# Designing a nanobody against an HTH cro/C1-type domain-containing protein

The target is an HTH cro/C1-type domain-containing protein from Alphaproteobacteria.

Target sequence: MALFFDRQWFEEKLAERELNQRILAAAAGMSEAELALAFKDQRELSAEEVGIFADLLGVPAAEIADRAGISTPVPGQGDLTGRLLALEKKVAALEAEIARLKGR

Starting nanobody, numbered sequentially along the chain: QVQLVESGGGSVQAGGSLRLSCAASGNISSLHRMGWFRQGPGKEREGVASIRISDSYTYYTDSVKGRFTISQDNAKNTIYLQMNSLKPEDTAMYFCAGMVYIRTPDYFYFEWGYWGRGTQVTVSS

This is the structural model for those sequences.
């Protein structure tokens, strides 16, 4: 699936926040090379990276996903039941990460 | 379901212009964006331009900026791609696509879920 990464929008948002691509890469845990590929529409952002971009740029995660051309599902906030299910999924993901680190 | 029908393709000489149309029908209220993709000989399909239906915000891939313009006519449920200053490398099958926004209590995503059959654009030297 071709991505439609809106480079200009991200550059404008970074400038509005007095940030730059290097700071964005560092905050998102990406190398500058990885971020450059995303800005060239050659690398899809992960769900986690979408969330970090959203927090840093001060916009909803759905706006980041729309502007970055993301088709990967991104966790979101719902009603109380939806929040519980999202937390359970996050706990499971963290437990899997811990297990992976321990089994290194 | 959404049906997308492209028209306006054809052959032109380099430097010429063409205007593509894509008419949408069916459950069109579900569309978040519409856009154009293309696939040239021996190449992978690539995005060309998109428009967000709600506010007409446009996006263009770098290779077409300044030469192509995407627009919409909400009354006709149709998007257009005005292609000016055409080059031989613009030769491709052009596809109209529709993007949906899917949201559940747990997550959301965007998907280019609807595609037209394509219209051929050929630009000769």
């Amino acid at each position: 699936m071709a991505l439609f990464f809106d480079r200009q929008w991200f550059e404008e948002k970074l400038a509005e926040r007095e940030l730059n691509q290097r700071i964005l890469a560092a905050a998102a845990g990406m190398s500058e090379a990885e971020l450059a590929l995303a800005f060239k529409d050659q690398r899809e952002l992960s769900a986690e990276e979408v969330g970090i971009f959203a927090d840093l740029l001060g916009v909803p995660a759905a706006e980041i996903a729309d502007r970055a051309g993301i088709s990967t599902p991104v966790p979101g906030q719902g009603d109380l039941t939806g929040r519980l299910l999202a937390l359970e999924k996050k706990v499971a993901a963290l437990e899997a990460e811990i297990a992976r680190l321990k089994g290194r | 379901q959404v049906q997308l029908v492209e028209s306006g393709g054809g052959s032109v000489q380099a430097g010429g212009s063409l205007r593509l149309s894509c008419a949408a029908s069916g459950n069109i209220s579900s569309l978040h964006r519409m856009g154009w993709f293309r696939q040239g000989p021996g190449k992978e399909r690539e995005g060309v331009a998109s428009i967000r239906i709600s506010d007409s915000y446009t996006y263009y891939t770098d290779s077409v900026k300044g030469r192509f313009t995407i627009s919409q006519d909400n009354a006709k449920n149709t998007i257009y791609l005005q292609m000016n200053s055409l080059k031989p490398e613009d030769t491709a099958m052009y596809f109209c696509a529709g993007m949906v926004y899917i949201r559940t209590p747990d997550y959301f995503y965007f998907e280019w879920g609807y595609w037209g059959r394509g219209t051929q654009v050929t630009v000769s030297s």

Every structure and binding effect described here is computed, not measured.

## Design 1

Does Y59F+Y109F weaken or strengthen the binder's association with the target?

Prediction: It does neither, so the starting nanobody remains the reference. Each replacement removes a tyrosine hydroxyl. In CDR2, F59 still lies against target F4, F5 and D6 but loses the hydrogen bond to the F5 backbone. In CDR3, F109 rests on target P73 as the tyrosine did. Neither hydroxyl appears essential.

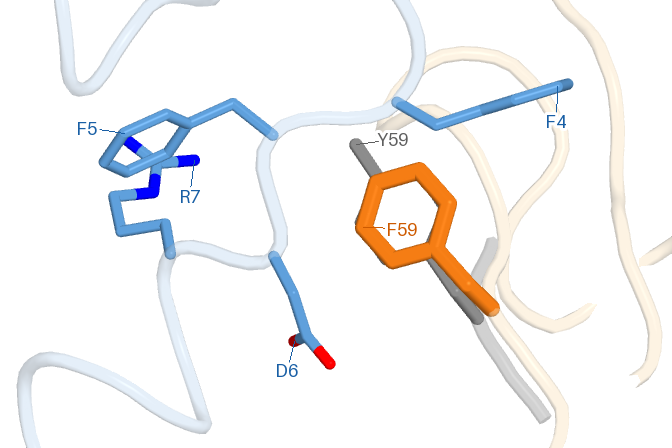
Y59F beside target F4, F5, D6 and R7, with the old side chain gray, the new one orange and the target's residues blue. The close-ups each come from a single predicted structure, whose polar contacts are dashed; the text follows the consensus of the predictions, so the two can differ.

## Design 2

Is F110Y worth making?

Prediction: Not for binding, where no real change is expected. This CDR3 ring keeps its place against target helix residues A62, A65 and D66, and the added hydroxyl bonds to the A62 backbone. Elsewhere, binder F37 loses contact with target F4, which may offset that gain. F110 stays.

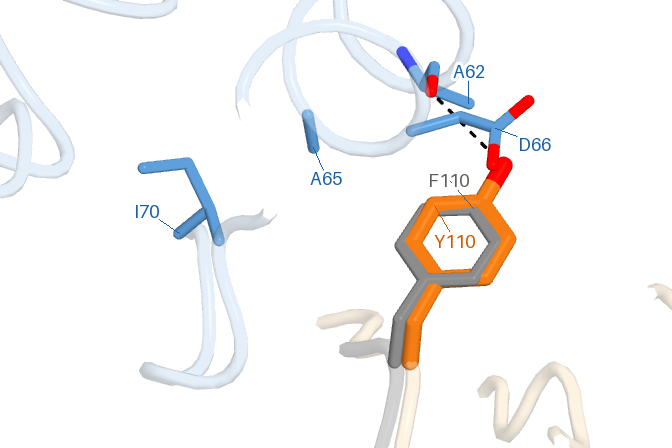
F110Y with target A62, A65, D66 and I70.

## Design 3

Would Y109Q be likely to compromise the binder's hold on the target?

Prediction: No, the hold is expected to tighten greatly. Glutamine keeps the tyrosine's contact with target P73 and adds a hydrogen bond to the backbone of target S71. A flexible amide probably suits this loop because it can reach a backbone group that the ring does not engage. Binder R33 also no longer sits close to the like-charged target R67. This design becomes the reference.

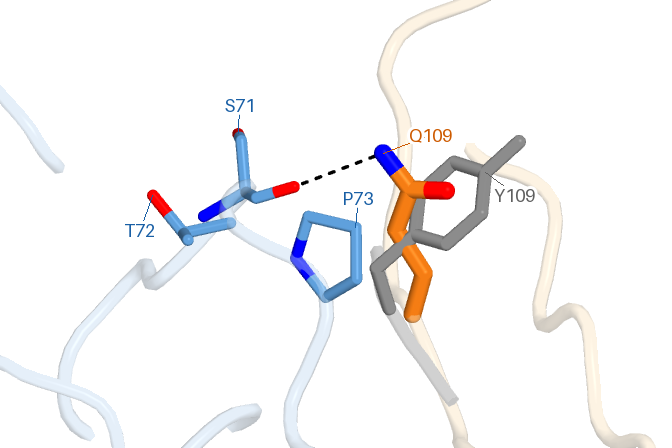
Y109Q with target S71, T72 and P73.

## Design 4

Does R33T undermine what the reference already does well?

Prediction: Yes, severely. R33 in CDR1 forms a salt bridge with target D66, whereas the threonine variant has no reliably modelled binding arrangement. Threonine is short and uncharged, so the likely cause is the loss of that ion pair. R33 is kept.

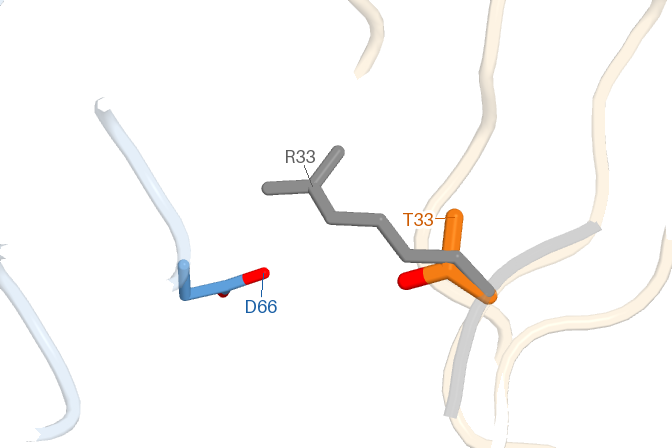
R33T near target D66, with the variant laid onto the reference's pose.

## Design 5

Should W112H be a priority when choosing binders to make?

Prediction: No, computed binding falls sharply. W112 in CDR3 lies against target F4. In the variant the binder shifts, and H112 instead meets target A2, L3, G69, I70 and S71, bonding to the G69 backbone. Binder Y57 loses its hydrogen bond to target R67, and binder Y59 its packing against target F5. The large indole on F4 seems to do more than these new contacts can, and W112 stays.

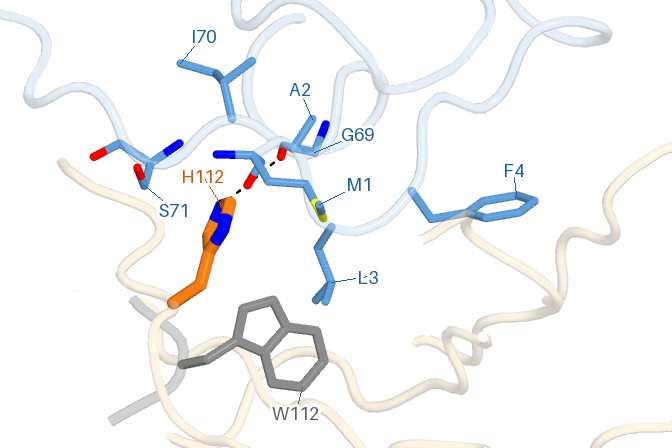
W112H with target M1, A2, L3, F4, G69, I70 and S71.

## Design 6

Does R33H strengthen or weaken the association?

Prediction: It weakens it greatly in the model. Histidine makes a hydrogen bond to target D66 in place of the salt bridge. Binder H32 also loses its bond to D66, and binder Y59 its bond to the target F5 backbone. Histidine is mostly neutral, which suggests that this site needs a positive charge. The reference is unchanged.

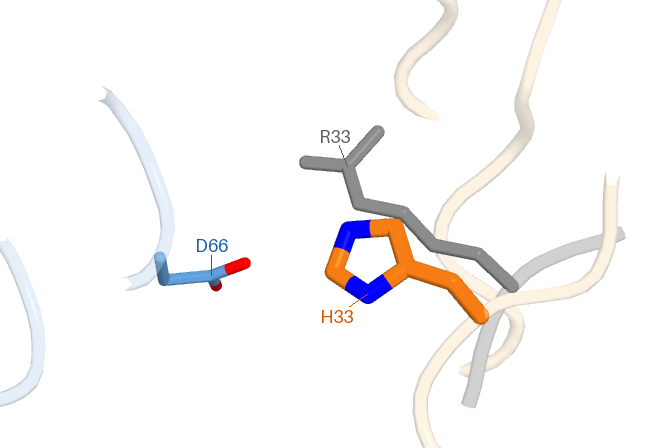
R33H with target D66.

## Design 7

Is there anything to gain from Q109S?

Prediction: Probably not, as binding is predicted to fall. Serine still touches target P73, but the hydrogen bond to the target S71 backbone disappears. Serine is polar too, so glutamine's advantage probably includes its reach. Q109 stays.

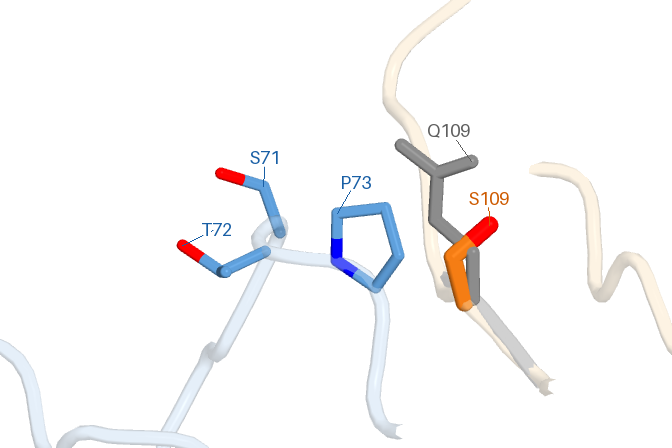
Q109S with target S71, T72 and P73.

## Design 8

Is F108Y likely to compromise the hold on the target?

Prediction: Yes, a looser hold is expected. F108 in CDR3 nestles against target A61, A62, A65 and V74, and its backbone bonds to that of V74. Tyrosine keeps most of this but trades packing on A61 for a hydrogen bond to its backbone. This nonpolar patch may accommodate a hydroxyl poorly even when it finds a partner. F108 is kept.

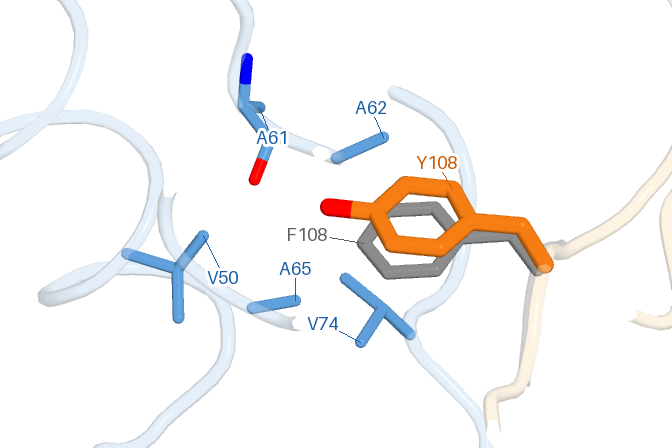
F108Y with target V50, A61, A62, A65 and V74, with the old binder laid onto the new pose.

## Design 9

Does M99Q+G113R undermine the reference's strengths?

Prediction: No, it builds on them, with better computed binding. Both positions are in CDR3. Residue 99 only grazes target D66 as either methionine or glutamine, and residue 113 has no lasting target contact as either glycine or arginine. These contacts do not explain the gain, and neither replacement can be credited alone. Both enter the new reference.

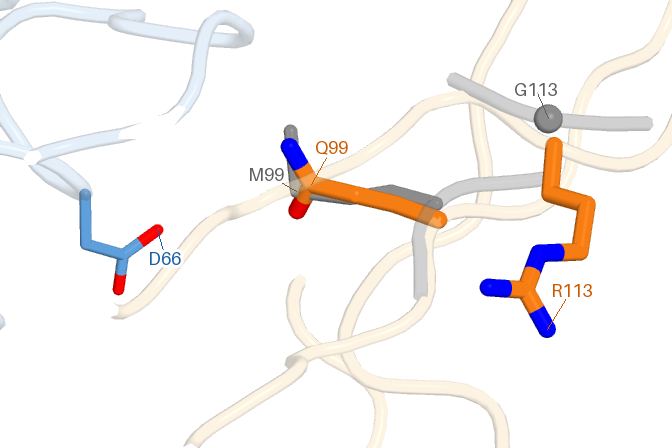
M99Q+G113R, with target D66 drawn.

## Design 10

Does R33K+Q109Y deserve priority?

Prediction: No, modelled binding drops. K33 preserves the salt bridge with target D66 and adds a bond to its backbone. Y109 touches only target P73, giving up the S71 hydrogen bond and the T72 contact that glutamine makes in this reference. Binder Y107 also comes away from target P73, and binder F110 from target A62. Design 3 makes the tyrosine the likelier cause, though this pair cannot settle it. Neither replacement is kept.

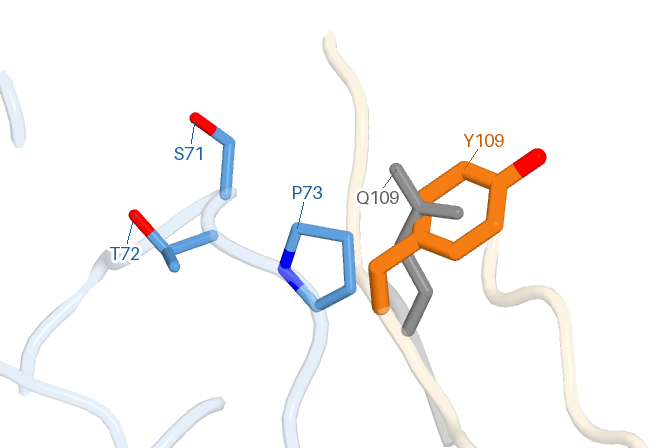
Q109Y with target S71, T72 and P73.

## Design 11

Does Y101D+F108L weaken or strengthen the association?

Prediction: It weakens it substantially in the model. Y101 in CDR3 brushes target A62, while D101 makes no consistent contact. L108 retains target A62, V74 and the backbone bond, but loses A61 and A65. Leucine may cover too little of the patch, and aspartate may be unwelcome near an acidic helix, but the effects cannot be separated. The reference stands.

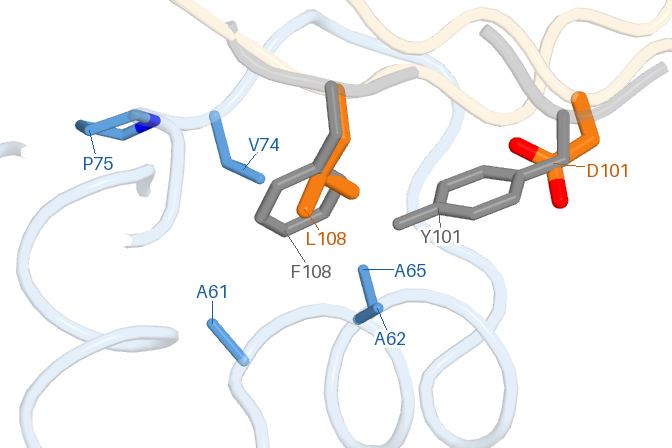
F108L+Y101D with target A61, A62, A65, V74 and P75.

## Design 12

Would D106G+Q109Y be worthwhile?

Prediction: Probably not, since weaker binding is expected. Residue 106 in CDR3 bonds to target G76 backbone to backbone, and glycine preserves this. Y109 again keeps target P73 but loses S71 and T72. Binder R52 gains a salt bridge with target E63, while binder Y107 and F110 lose target P75 and A62, respectively. The result fits a preference for Q109 without isolating the glycine's effect, and neither replacement is carried forward.

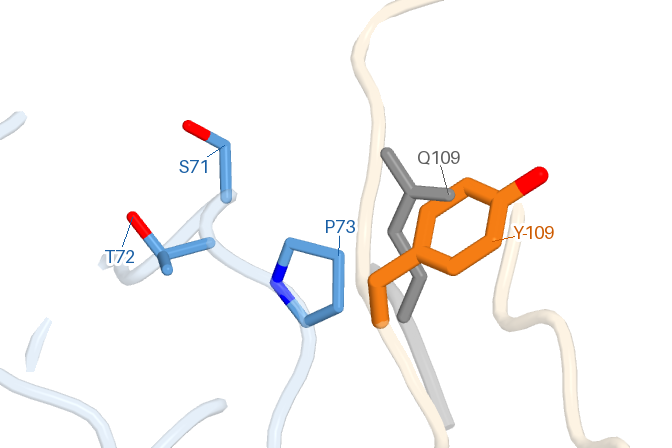
Q109Y with target S71, T72 and P73.

## Design 13

Would F110Q+E111P put the binder's hold at risk?

Prediction: Yes, the computed hold is far poorer. In the reference, F110 covers target A62, A65 and D66, and its neighbor E111 just touches target S71. The variant cannot be placed on the target with confidence. Losing the ring could remove important packing, and proline could distort CDR3, so either or both may be responsible. The reference stays.

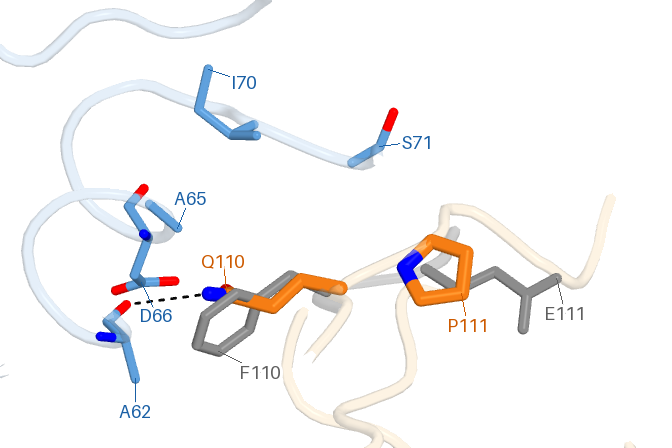
F110Q+E111P with target A62, A65, D66, I70 and S71.

## Design 14

Does R33Y+Y107Q undercut what the reference does well?

Prediction: Yes, by a wide margin. The replacements remove the charge that pairs with target D66 and the CDR3 ring that rests on target P73 and P75, and no dependable complex is modelled. Given designs 4 and 6, the lost charge could be enough, leaving the effect of Y107Q unknown. Neither is kept.

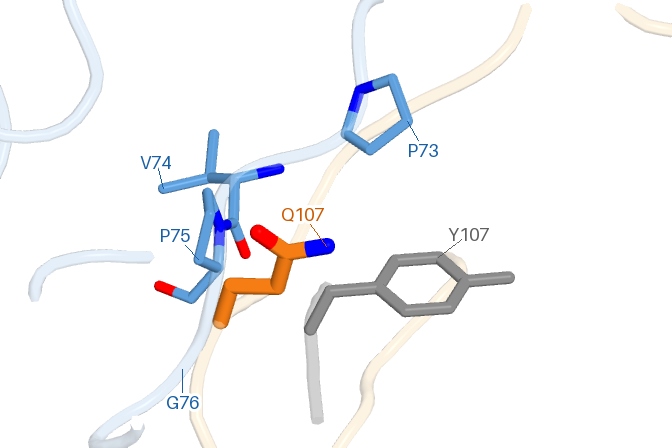
Y107Q near target P73, V74, P75 and G76, with the variant laid onto the reference's pose.

## Design 15

Should S50Q+F108L be among the first binders made?

Prediction: No, predicted binding falls steeply. Residue 50 in CDR2 touches target F4 as either serine or glutamine. L108 again keeps target A62 and V74 while losing A61 and A65, and binder Y107 loses target P75. The parallel with design 11 casts suspicion on leucine, although it is never tested alone. The reference is unchanged.

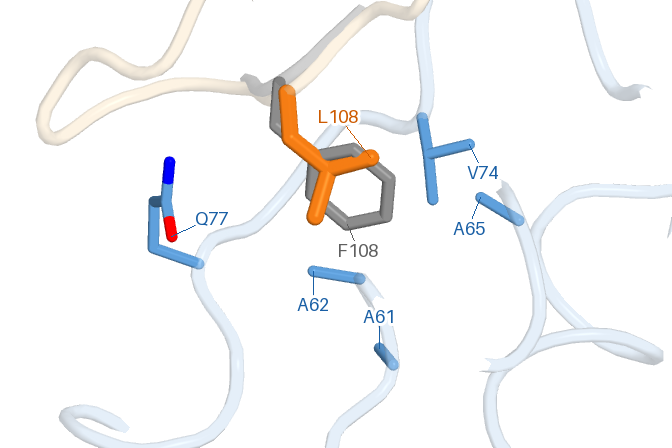
F108L with target A61, A62, A65, V74 and Q77.

## Design 16

Does Y57L strengthen or weaken the association?

Prediction: It does neither to any clear degree. Y57 in CDR2 hydrogen-bonds to target D6 and R67 and lies against R67, which leucine only skims. A salt bridge between binder D62 and target R7 also goes. These contacts apparently contribute little overall, but with no gain, Y57 stays.

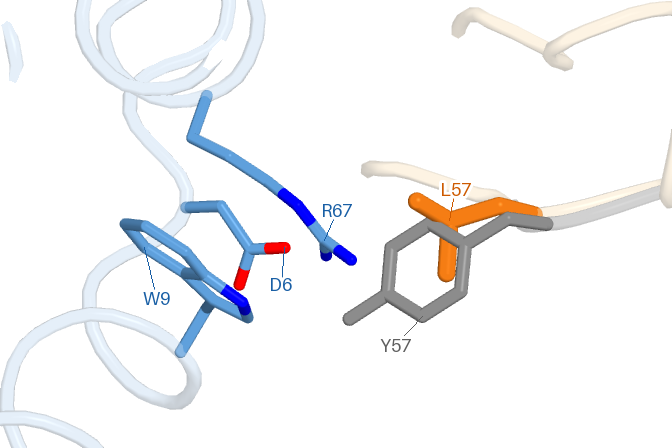
Y57L with target D6, W9 and R67.

## Design 17

Is Y59L worth trying?

Prediction: Probably, yes, as a gain in binding is predicted. Leucine keeps the packing on target F4 and D6 but loses both the packing and the backbone bond at F5. Binder Y57 leaves target R67 and settles against target D6. The contacts do not clearly explain the gain, though a smaller nonpolar side chain may let CDR2 seat better. This becomes the reference.

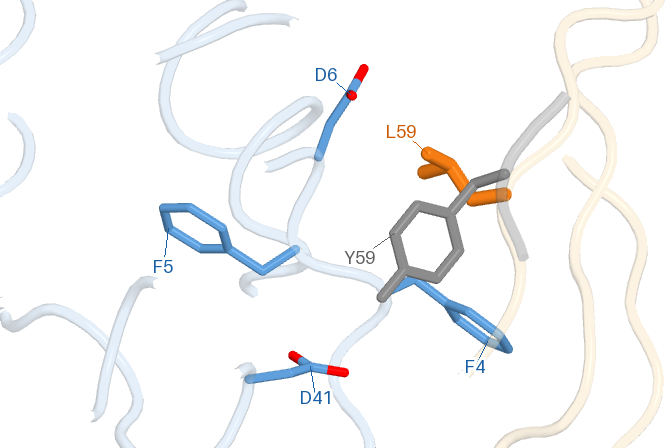
Y59L with target F4, F5, D6 and D41.

## Design 18

Would R33K be likely to compromise the hold?

Prediction: No, the hold is expected to stay about the same. Lysine keeps the salt bridge with target D66 and adds a bond to its backbone. Alongside the threonine and histidine results, this suggests that a long, positive side chain is what matters. R33 is retained.

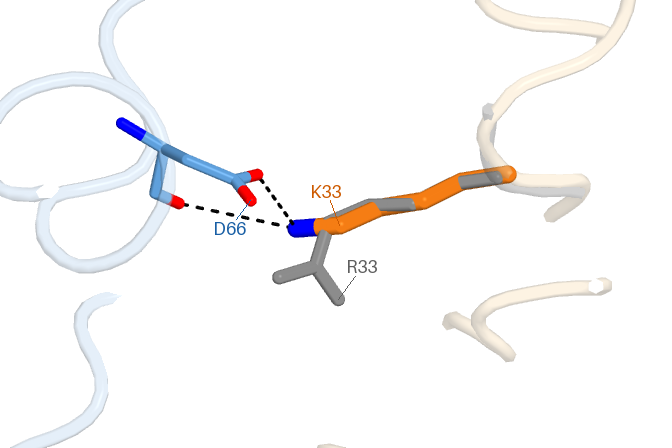
R33K with target D66.

## What this target wants from a binder

The best design overall is design 17, which carries Y59L+M99Q+Y109Q+G113R. It has a confidently modelled interface and is predicted to bind far better than the starting nanobody.

Final sequence: QVQLVESGGGSVQAGGSLRLSCAASGNISSLHRMGWFRQGPGKEREGVASIRISDSYTLYTDSVKGRFTISQDNAKNTIYLQMNSLKPEDTAMYFCAGQVYIRTPDYFQFEWRYWGRGTQVTVSS

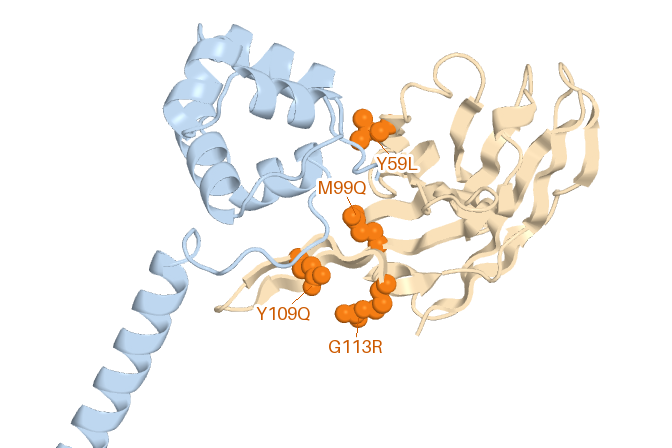
The final complex, with the target pale blue, the binder pale orange and the side chains that differ from the start as orange spheres.

On the target's helical surface, the predictions favor arginine or lysine at binder position 33 to pair with target D66, which binder H32 and R52 also engage. The neighboring alanines suit aromatic rings: phenylalanine at binder 108, and phenylalanine or tyrosine at 110.

Along the target loop from S71 to G76, they favor glutamine at binder 109, which reaches the S71 backbone, while binder 106 and 108 pair with the loop backbone to backbone. Around target F4, they favor tryptophan at binder 112 and leucine at 59. Binder position 57 accepts tyrosine or leucine, and Q99 and R113 are supported only as a pair.

The predictions argue against an uncharged residue at binder 33, tyrosine or serine at 109, histidine at 112, tyrosine and probably leucine at 108, and F110Q+E111P together. They also caution against judging a replacement by added hydrogen bonds, since those gained at 108, 110 and 112 bring no computed improvement.